The binder covers a largely helical patch of its target, a nuclear transport factor 2 family protein from a Chloroflexota bacterium, along with an adjoining loop and a little of a strand. All structures and binding effects here are computed, and none has been measured.

The target: MDEPAVRSQAQAFCDALAAGDVDRAIEDFSPELRRNIGEVLALLPLPANEVAIDSIDHGGTGYNVILRLAGEVDEVMIQTRWKDRDGRPTIVEASHLSKTERAIPDAEADDEAAADGSA

The starting binder, a nanobody: QVQLQESGGGLVQAGGSLRLSCAASGSISSIKAMGWYRQAPGKEREFVATINYNGITVYADSVKGRFTISRDNAKNTVYLQMNSLKPEDTAVYYCAVTAPTTVSAGSYKTYWGQGTQVTVSS

Folding the sequences together gives this model.
Amino acid sequence: MDEPAVRSQAQAFCDALAAGDVDRAIEDFSPELRRNIGEVLALLPLPANEVAIDSIDHGGTGYNVILRLAGEVDEVMIQTRWKDRDGRPTIVEASHLSKTERAIPDAEADDEAAADGSA
Amino acid sequence: QVQLQESGGGLVQAGGSLRLSCAASGSISSIKAMGWYRQAPGKEREFVATINYNGITVYADSVKGRFTISRDNAKNTVYLQMNSLKPEDTAVYYCAVTAPTTVSAGSYKTYWGQGTQVTVSS
């Protein structure tokens, strides 16, 4: 599992959340996270107007992917931990990093996540 | 402290319906998610349905189309409408509520109810 594979899967996760397709998003969760899905959903400001990759960093046996989610009344930075499970990048952990209340992103702006191909 | 009170379980014939309720009370400032889990004899507890504070719902594949989760924010109450019940739905159903803790900023904790028995006979 390399960074391009993780970035691709994390982008699909973000796209699913931004489209309101939560069922597709939870396919990226490990079985352990899915058994406690209420805790993970409590972290996410759904419905989200924008969901983007903020950064991807390799560490240990996997990757830390920081996500920025803009909800209706707040913006949340989430750290997700991705590991290889049966050949698929899979979220094994998620936690809050920060929360900014009353941030309402420009809804008509169609900004992509940072397009860093190497790191 | 969060207290959970489940109700609505019971015995029903296959094809029937039940509605579970779970009222949350106590020192709750903001409930972020409420949901239902179930545990059948000899099995691990499994996820059934959850609803977040904005009304976004997620269901286990085994109950999609048959169960509907909803909440009444004014009463801090979550409901599970269970239709087209099958014998394999027989389990103890647990309410779960996820809310911020008072001891750490940005921390959440899940509180569990005592469970209510649902028995579906053929």

Numbering runs sequentially along each chain. Every substitution is in the binder, and each mutant is built on and compared with the template, the best design so far.

Problem: Would Asn52Ser with Asn54Gln help or hurt the interaction?

Solution: Hurt, and badly, by prediction. Both CDR2 asparagines hydrogen-bond to the backbone of target Leu46, and the mutant cannot be placed reliably. Serine is shorter and glutamine longer, so either might miss that backbone.

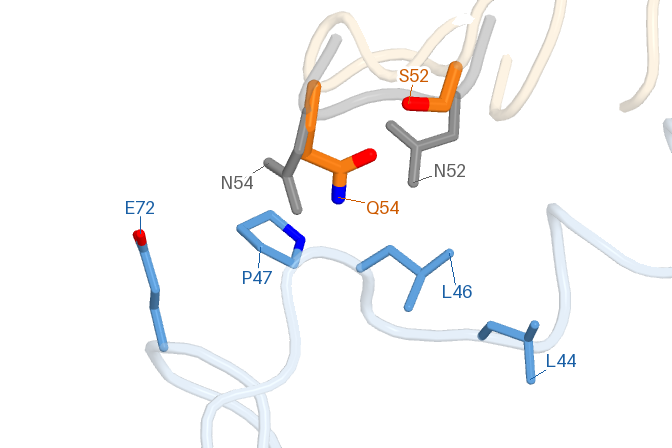
Asn52Ser and Asn54Gln near target Leu46 and Pro47, with old side chains gray, new ones orange and target residues blue. In every panel, a dashed line is a polar contact in that particular model; the discussion ignores those that don't recur across predictions.

Problem: Which way does Lys32Tyr shift affinity?

Solution: Downward; predicted affinity drops sharply. The CDR1 lysine rests against target Ala42, close to the like-charged target Lys99. Tyrosine removes that charge but leaves no trustworthy pose, perhaps because a rigid ring fits poorly here.

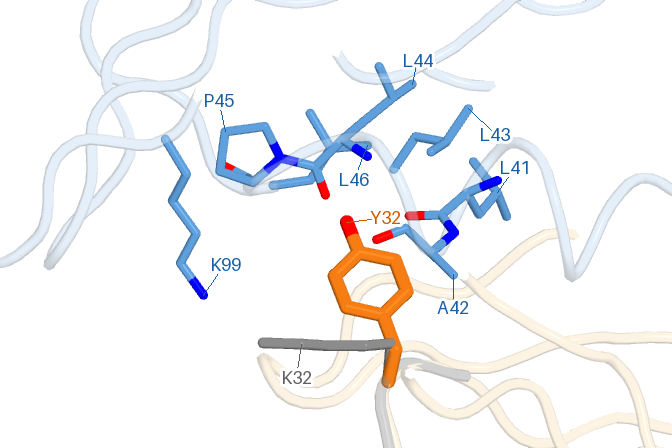
Lys32Tyr, laid onto the template's pose, near target Ala42 and Lys99.

Problem: Does Lys32Arg make the binder stick better?

Solution: Yes, it improves predicted binding. Arginine keeps the contact with target Ala42, adds a hydrogen bond to its backbone and forms a salt bridge with target Asp74. These gains probably outweigh the lingering repulsion from target Lys99. This mutant becomes the template.

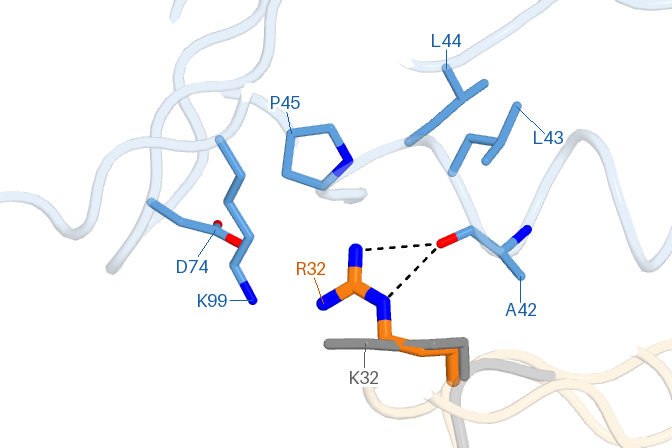
Lys32Arg near target Ala42, Asp74 and Lys99.

Problem: Does Asn52Leu with Asn54Phe affect binding?

Solution: It seems to: modelled binding weakens. Leucine touches target Leu41 and Leu46, and phenylalanine keeps the contact with target Pro47, but both hydrogen bonds to the Leu46 backbone vanish. Greasy contact appears a poor replacement for them.

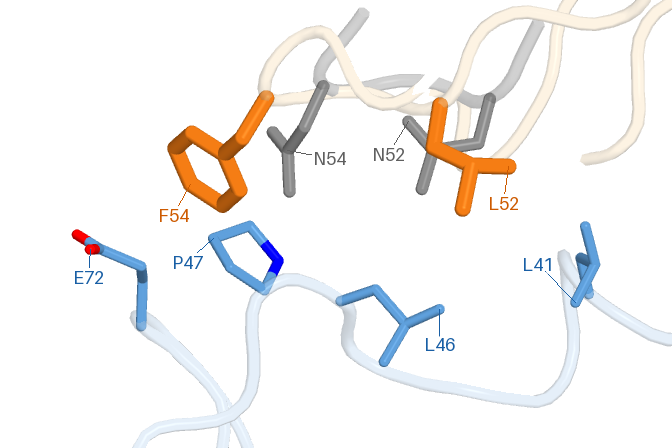
Asn52Leu and Asn54Phe near target Leu41, Leu46 and Pro47.

Problem: Does the Arg32Gly, Ile56Thr mutant bind less well than the template?

Solution: Yes, far less well in the prediction, with no dependable pose. Glycine gives up arginine's hydrogen bond and salt bridge, while threonine puts a polar group where CDR2's isoleucine meets target Leu46 and Pro47. Either could be responsible.

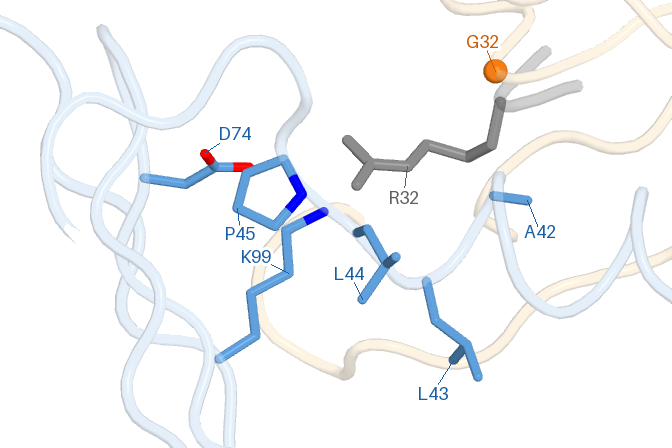
Arg32Gly near target Ala42 and Asp74.

Problem: Would Tyr53Phe with Tyr108Arg help or hurt?

Solution: The prediction is that it hurts greatly. Position 53 in CDR2 only grazes the target before and after, and CDR3's new arginine still touches target Leu43. However, the binder shifts, and its Arg32 loses the hydrogen bond to target Ala42. A charge beside that leucine may be unwelcome, though neither substitution is tested alone.

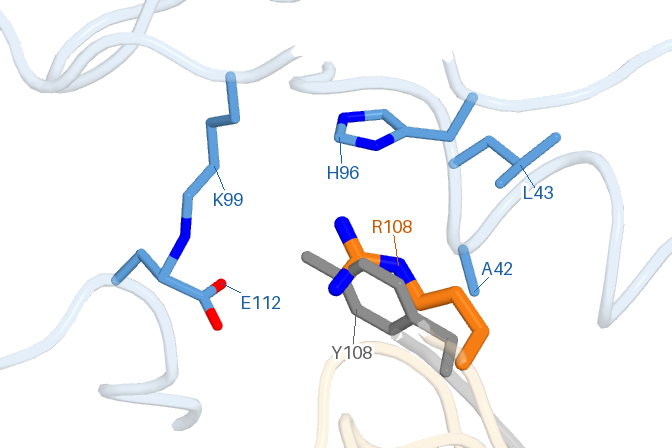
Tyr108Arg near target Leu43, His96 and Lys99.

Problem: In which direction does Ser29Phe with Arg32Tyr move affinity?

Solution: Steeply downward, as computed. Position 29 in CDR1 makes no lasting contact either way. Tyrosine hydrogen-bonds to target Lys99 but loses arginine's hold on target Ala42 and Asp74, echoing the earlier tyrosine's poor showing.

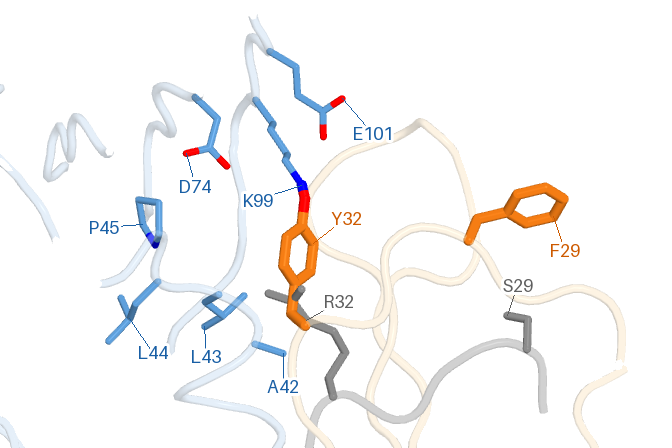
Ser29Phe and Arg32Tyr, with target Ala42, Asp74 and Lys99.

Problem: Does Ile56Val with Tyr108Phe tighten the binder's grip?

Solution: No, predicted binding stays roughly where it was. Valine keeps target Leu46 but loses Pro47, while phenylalanine keeps target Leu43 and adds His96. The tyrosine's hydroxyl looks dispensable, and the template stays.

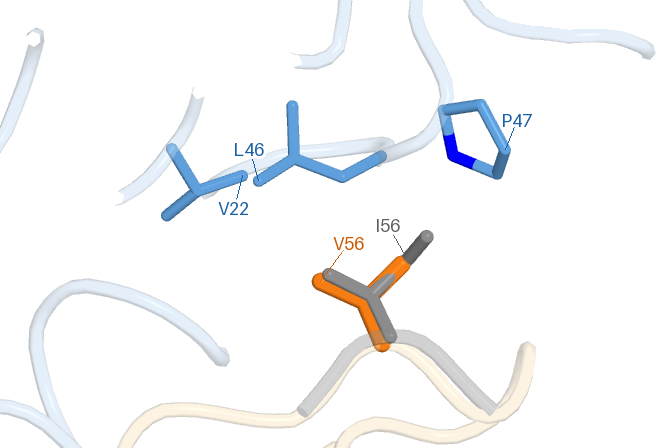
Ile56Val near target Val22, Leu46 and Pro47.

Problem: Tell me whether Ile56Val with Ala105Ser affects binding.

Solution: It seems to: computed binding improves. Valine again keeps only target Leu46, and binder Val58 gains contact with target Ile26. Position 105 in CDR3 has no persistent contact as either residue, so the contacts don't clearly explain the gain. Both substitutions enter the template.

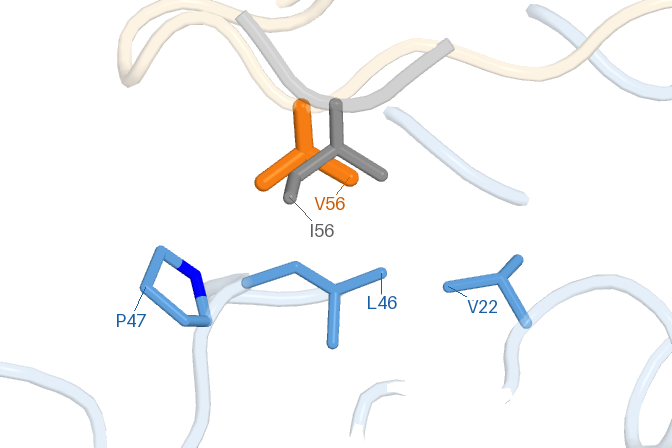
Ile56Val beside target Leu46, Pro47 and Val22.

Problem: Does the Gly106Gln mutant bind less well than the template?

Solution: No, about as well, by prediction. The CDR3 glycine brushes target His96, and glutamine settles against it. The extra contact apparently buys little, so glycine stays.

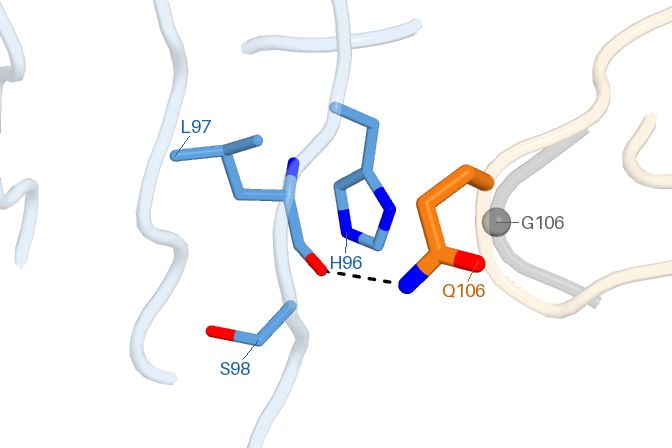
Gly106Gln near target His96, Leu97 and Ser98.

Problem: Would Arg32Asn with Gly106Pro help or hurt?

Solution: Neither, really, in the model. Asparagine keeps both the contact and the backbone hydrogen bond with target Ala42, shedding the Asp74 salt bridge and the Lys99 repulsion together. Proline leans on target His96. The hydrogen bond may matter more than the charge at position 32. The template is unchanged.

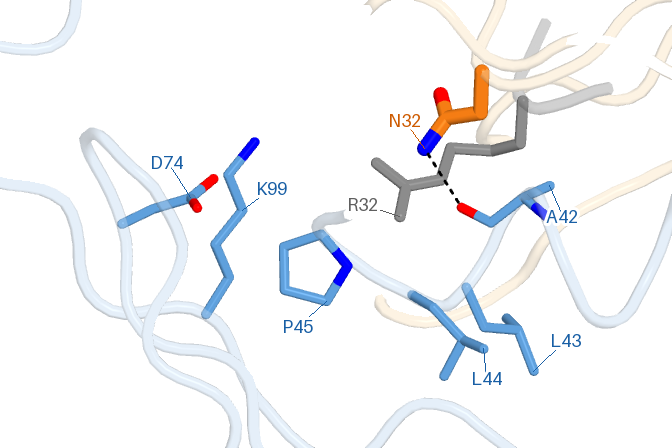
Arg32Asn near target Ala42, Asp74 and Lys99.

Problem: Predict how Ala33Val with Val58Ala shifts affinity.

Solution: Upward; predicted affinity rises a long way. In CDR1, position 33 extends its reach from target Ala42 to Gly38 and Leu41 as well. In CDR2, position 58 keeps target Val22 but releases Ile26 and Leu41. Binder Arg32 trades its salt bridge for a hydrogen bond to the backbone of target Leu44, and framework Tyr37 gains target Arg35 and Asn36. Growing one side chain while trimming another may seat the binder better, though neither earns the credit alone. Both are carried forward.

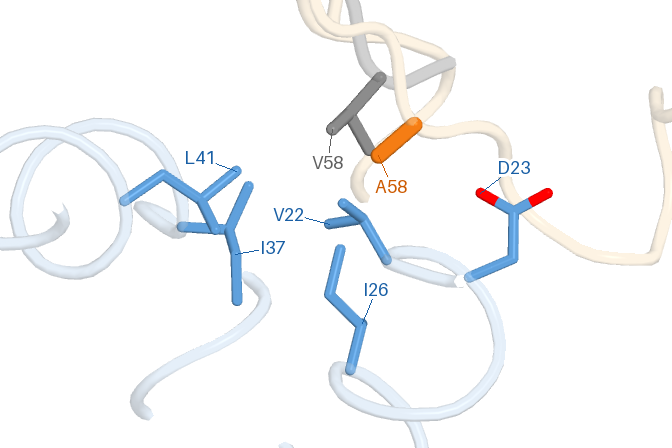
Val58Ala near target Val22, Ile26 and Leu41.

Problem: Does Ala58Phe make the binder stick better?

Solution: No, it makes predicted binding much worse. The ring adds target Asp23, Ile26 and Leu41 to alanine's contact with Val22. Yet binder Arg32 loses its hydrogen bond to target Leu44, and binder Tyr37 loses its hydrogen bond to target Ile37 and its contact with Asn36. The bulk probably props the interface apart.

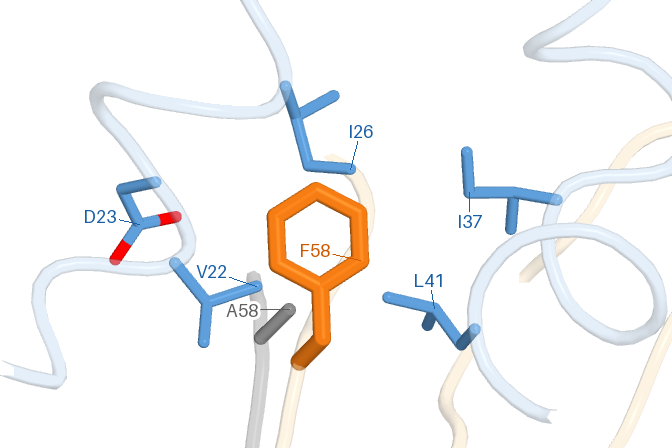
Ala58Phe near target Val22, Asp23, Ile26 and Leu41.

Problem: Does Thr50Ser with Tyr53Phe affect binding?

Solution: It doesn't appear to in the model. Lacking threonine's methyl, the CDR2 serine only skims target Leu41, and position 53 loses its faint touch on the target's Leu44 to Leu46 loop. Both contacts seem minor, and the template stands.

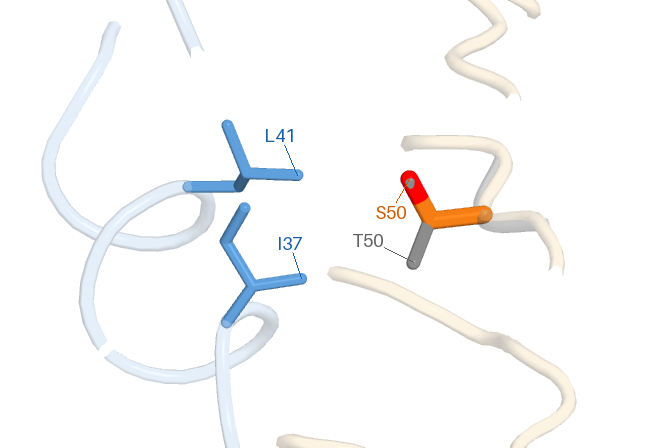
Thr50Ser near target Ile37 and Leu41.

Problem: Does the Arg32Asn, Ala58Gln mutant bind less well than the template?

Solution: Yes, it is predicted to bind far less well, and no credible pose emerges. Asparagine was tolerated earlier, which casts suspicion on the larger, polar glutamine beside target Val22. But the arginine being replaced now bonds to target Leu44 as well as Ala42, so its loss could matter too.

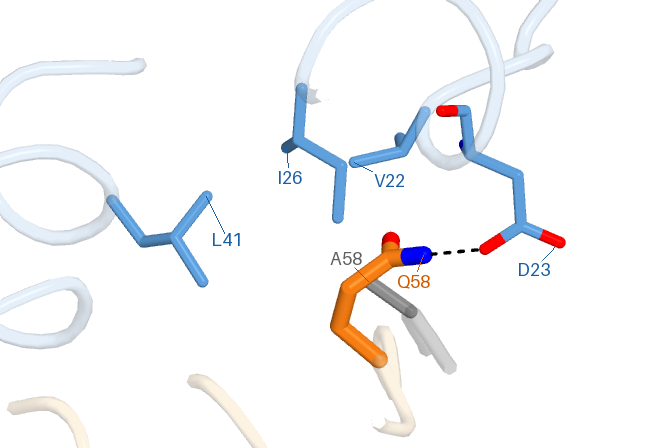
Ala58Gln near target Val22, Ile26 and Leu41.

Problem: Would Ala58Asp with Thr98Val help or hurt?

Solution: Hurt, severely, according to the prediction, which yields no convincing pose. Aspartate brings a charge beside target Val22 and potentially near Asp23. Valine removes the hydroxyl from a CDR3 threonine lying against target Gly38, Glu39 and Ala42. Their effects cannot be separated.

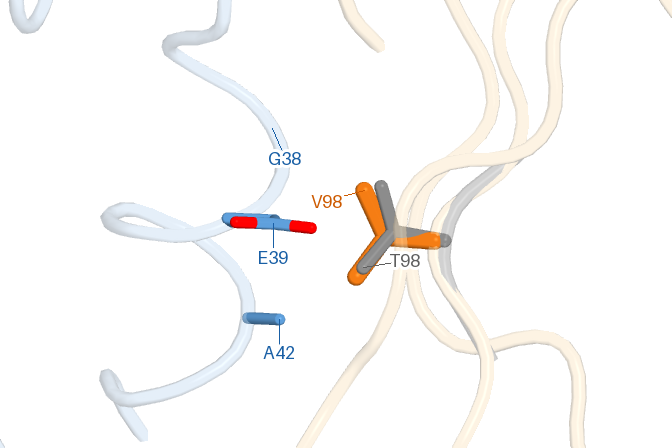
Thr98Val, laid onto the template's pose, near target Gly38, Glu39 and Ala42.

The best design carries Lys32Arg, Ala33Val, Ile56Val, Val58Ala and Ala105Ser, and is predicted to bind far better than the start, with a confidently modelled interface.

Its sequence: QVQLQESGGGLVQAGGSLRLSCAASGSISSIRVMGWYRQAPGKEREFVATINYNGVTAYADSVKGRFTISRDNAKNTVYLQMNSLKPEDTAVYYCAVTAPTTVSSGSYKTYWGQGTQVTVSS

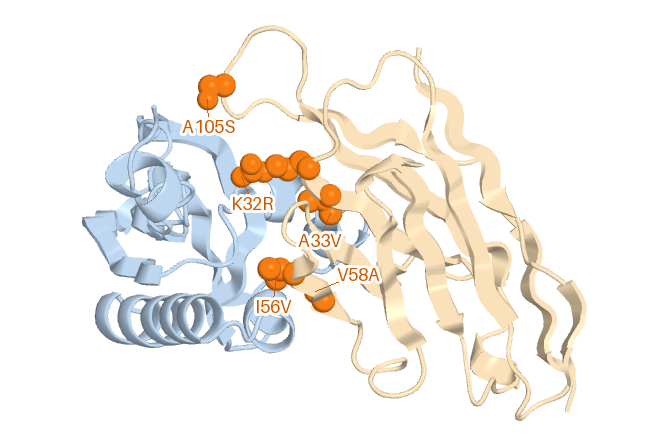
The final complex, target pale blue and binder pale orange, with side chains that differ from the start as orange spheres.

So what does this target want? The predictions favor hydrogen bonds to its exposed backbone: from binder Arg32 to target Ala42 and Leu44, and from binder Asn52 and Asn54 to target Leu46. Between these anchors and around them, they favor modest nonpolar side chains. In the best design, binder Val33 meets target Gly38, Leu41 and Ala42, binder Val56 meets target Leu46 and Pro47, and binder Ala58 meets target Val22.

In CDR3, the predictions favor keeping Thr98 against the helix and an aromatic ring at 108 beside target Leu43. Binder Thr110 hydrogen-bonds to target Asn36 and Glu39, while framework Tyr37, Phe47 and Lys64 engage the target's Ile37 region and Asp23, although none of those binder positions is varied here. Binder positions 50, 53 and 106 appear to tolerate the changes tried.

The predictions argue against tyrosine at 32, replacing the asparagine pair and a bulky ring at 58. Less certainly, because they come with other substitutions, they also disfavor glycine at 32, polar residues at 56 or 58 and arginine at 108. Overall, they favor side chains sized to let the backbone hydrogen bonds form, even at the cost of some local contact.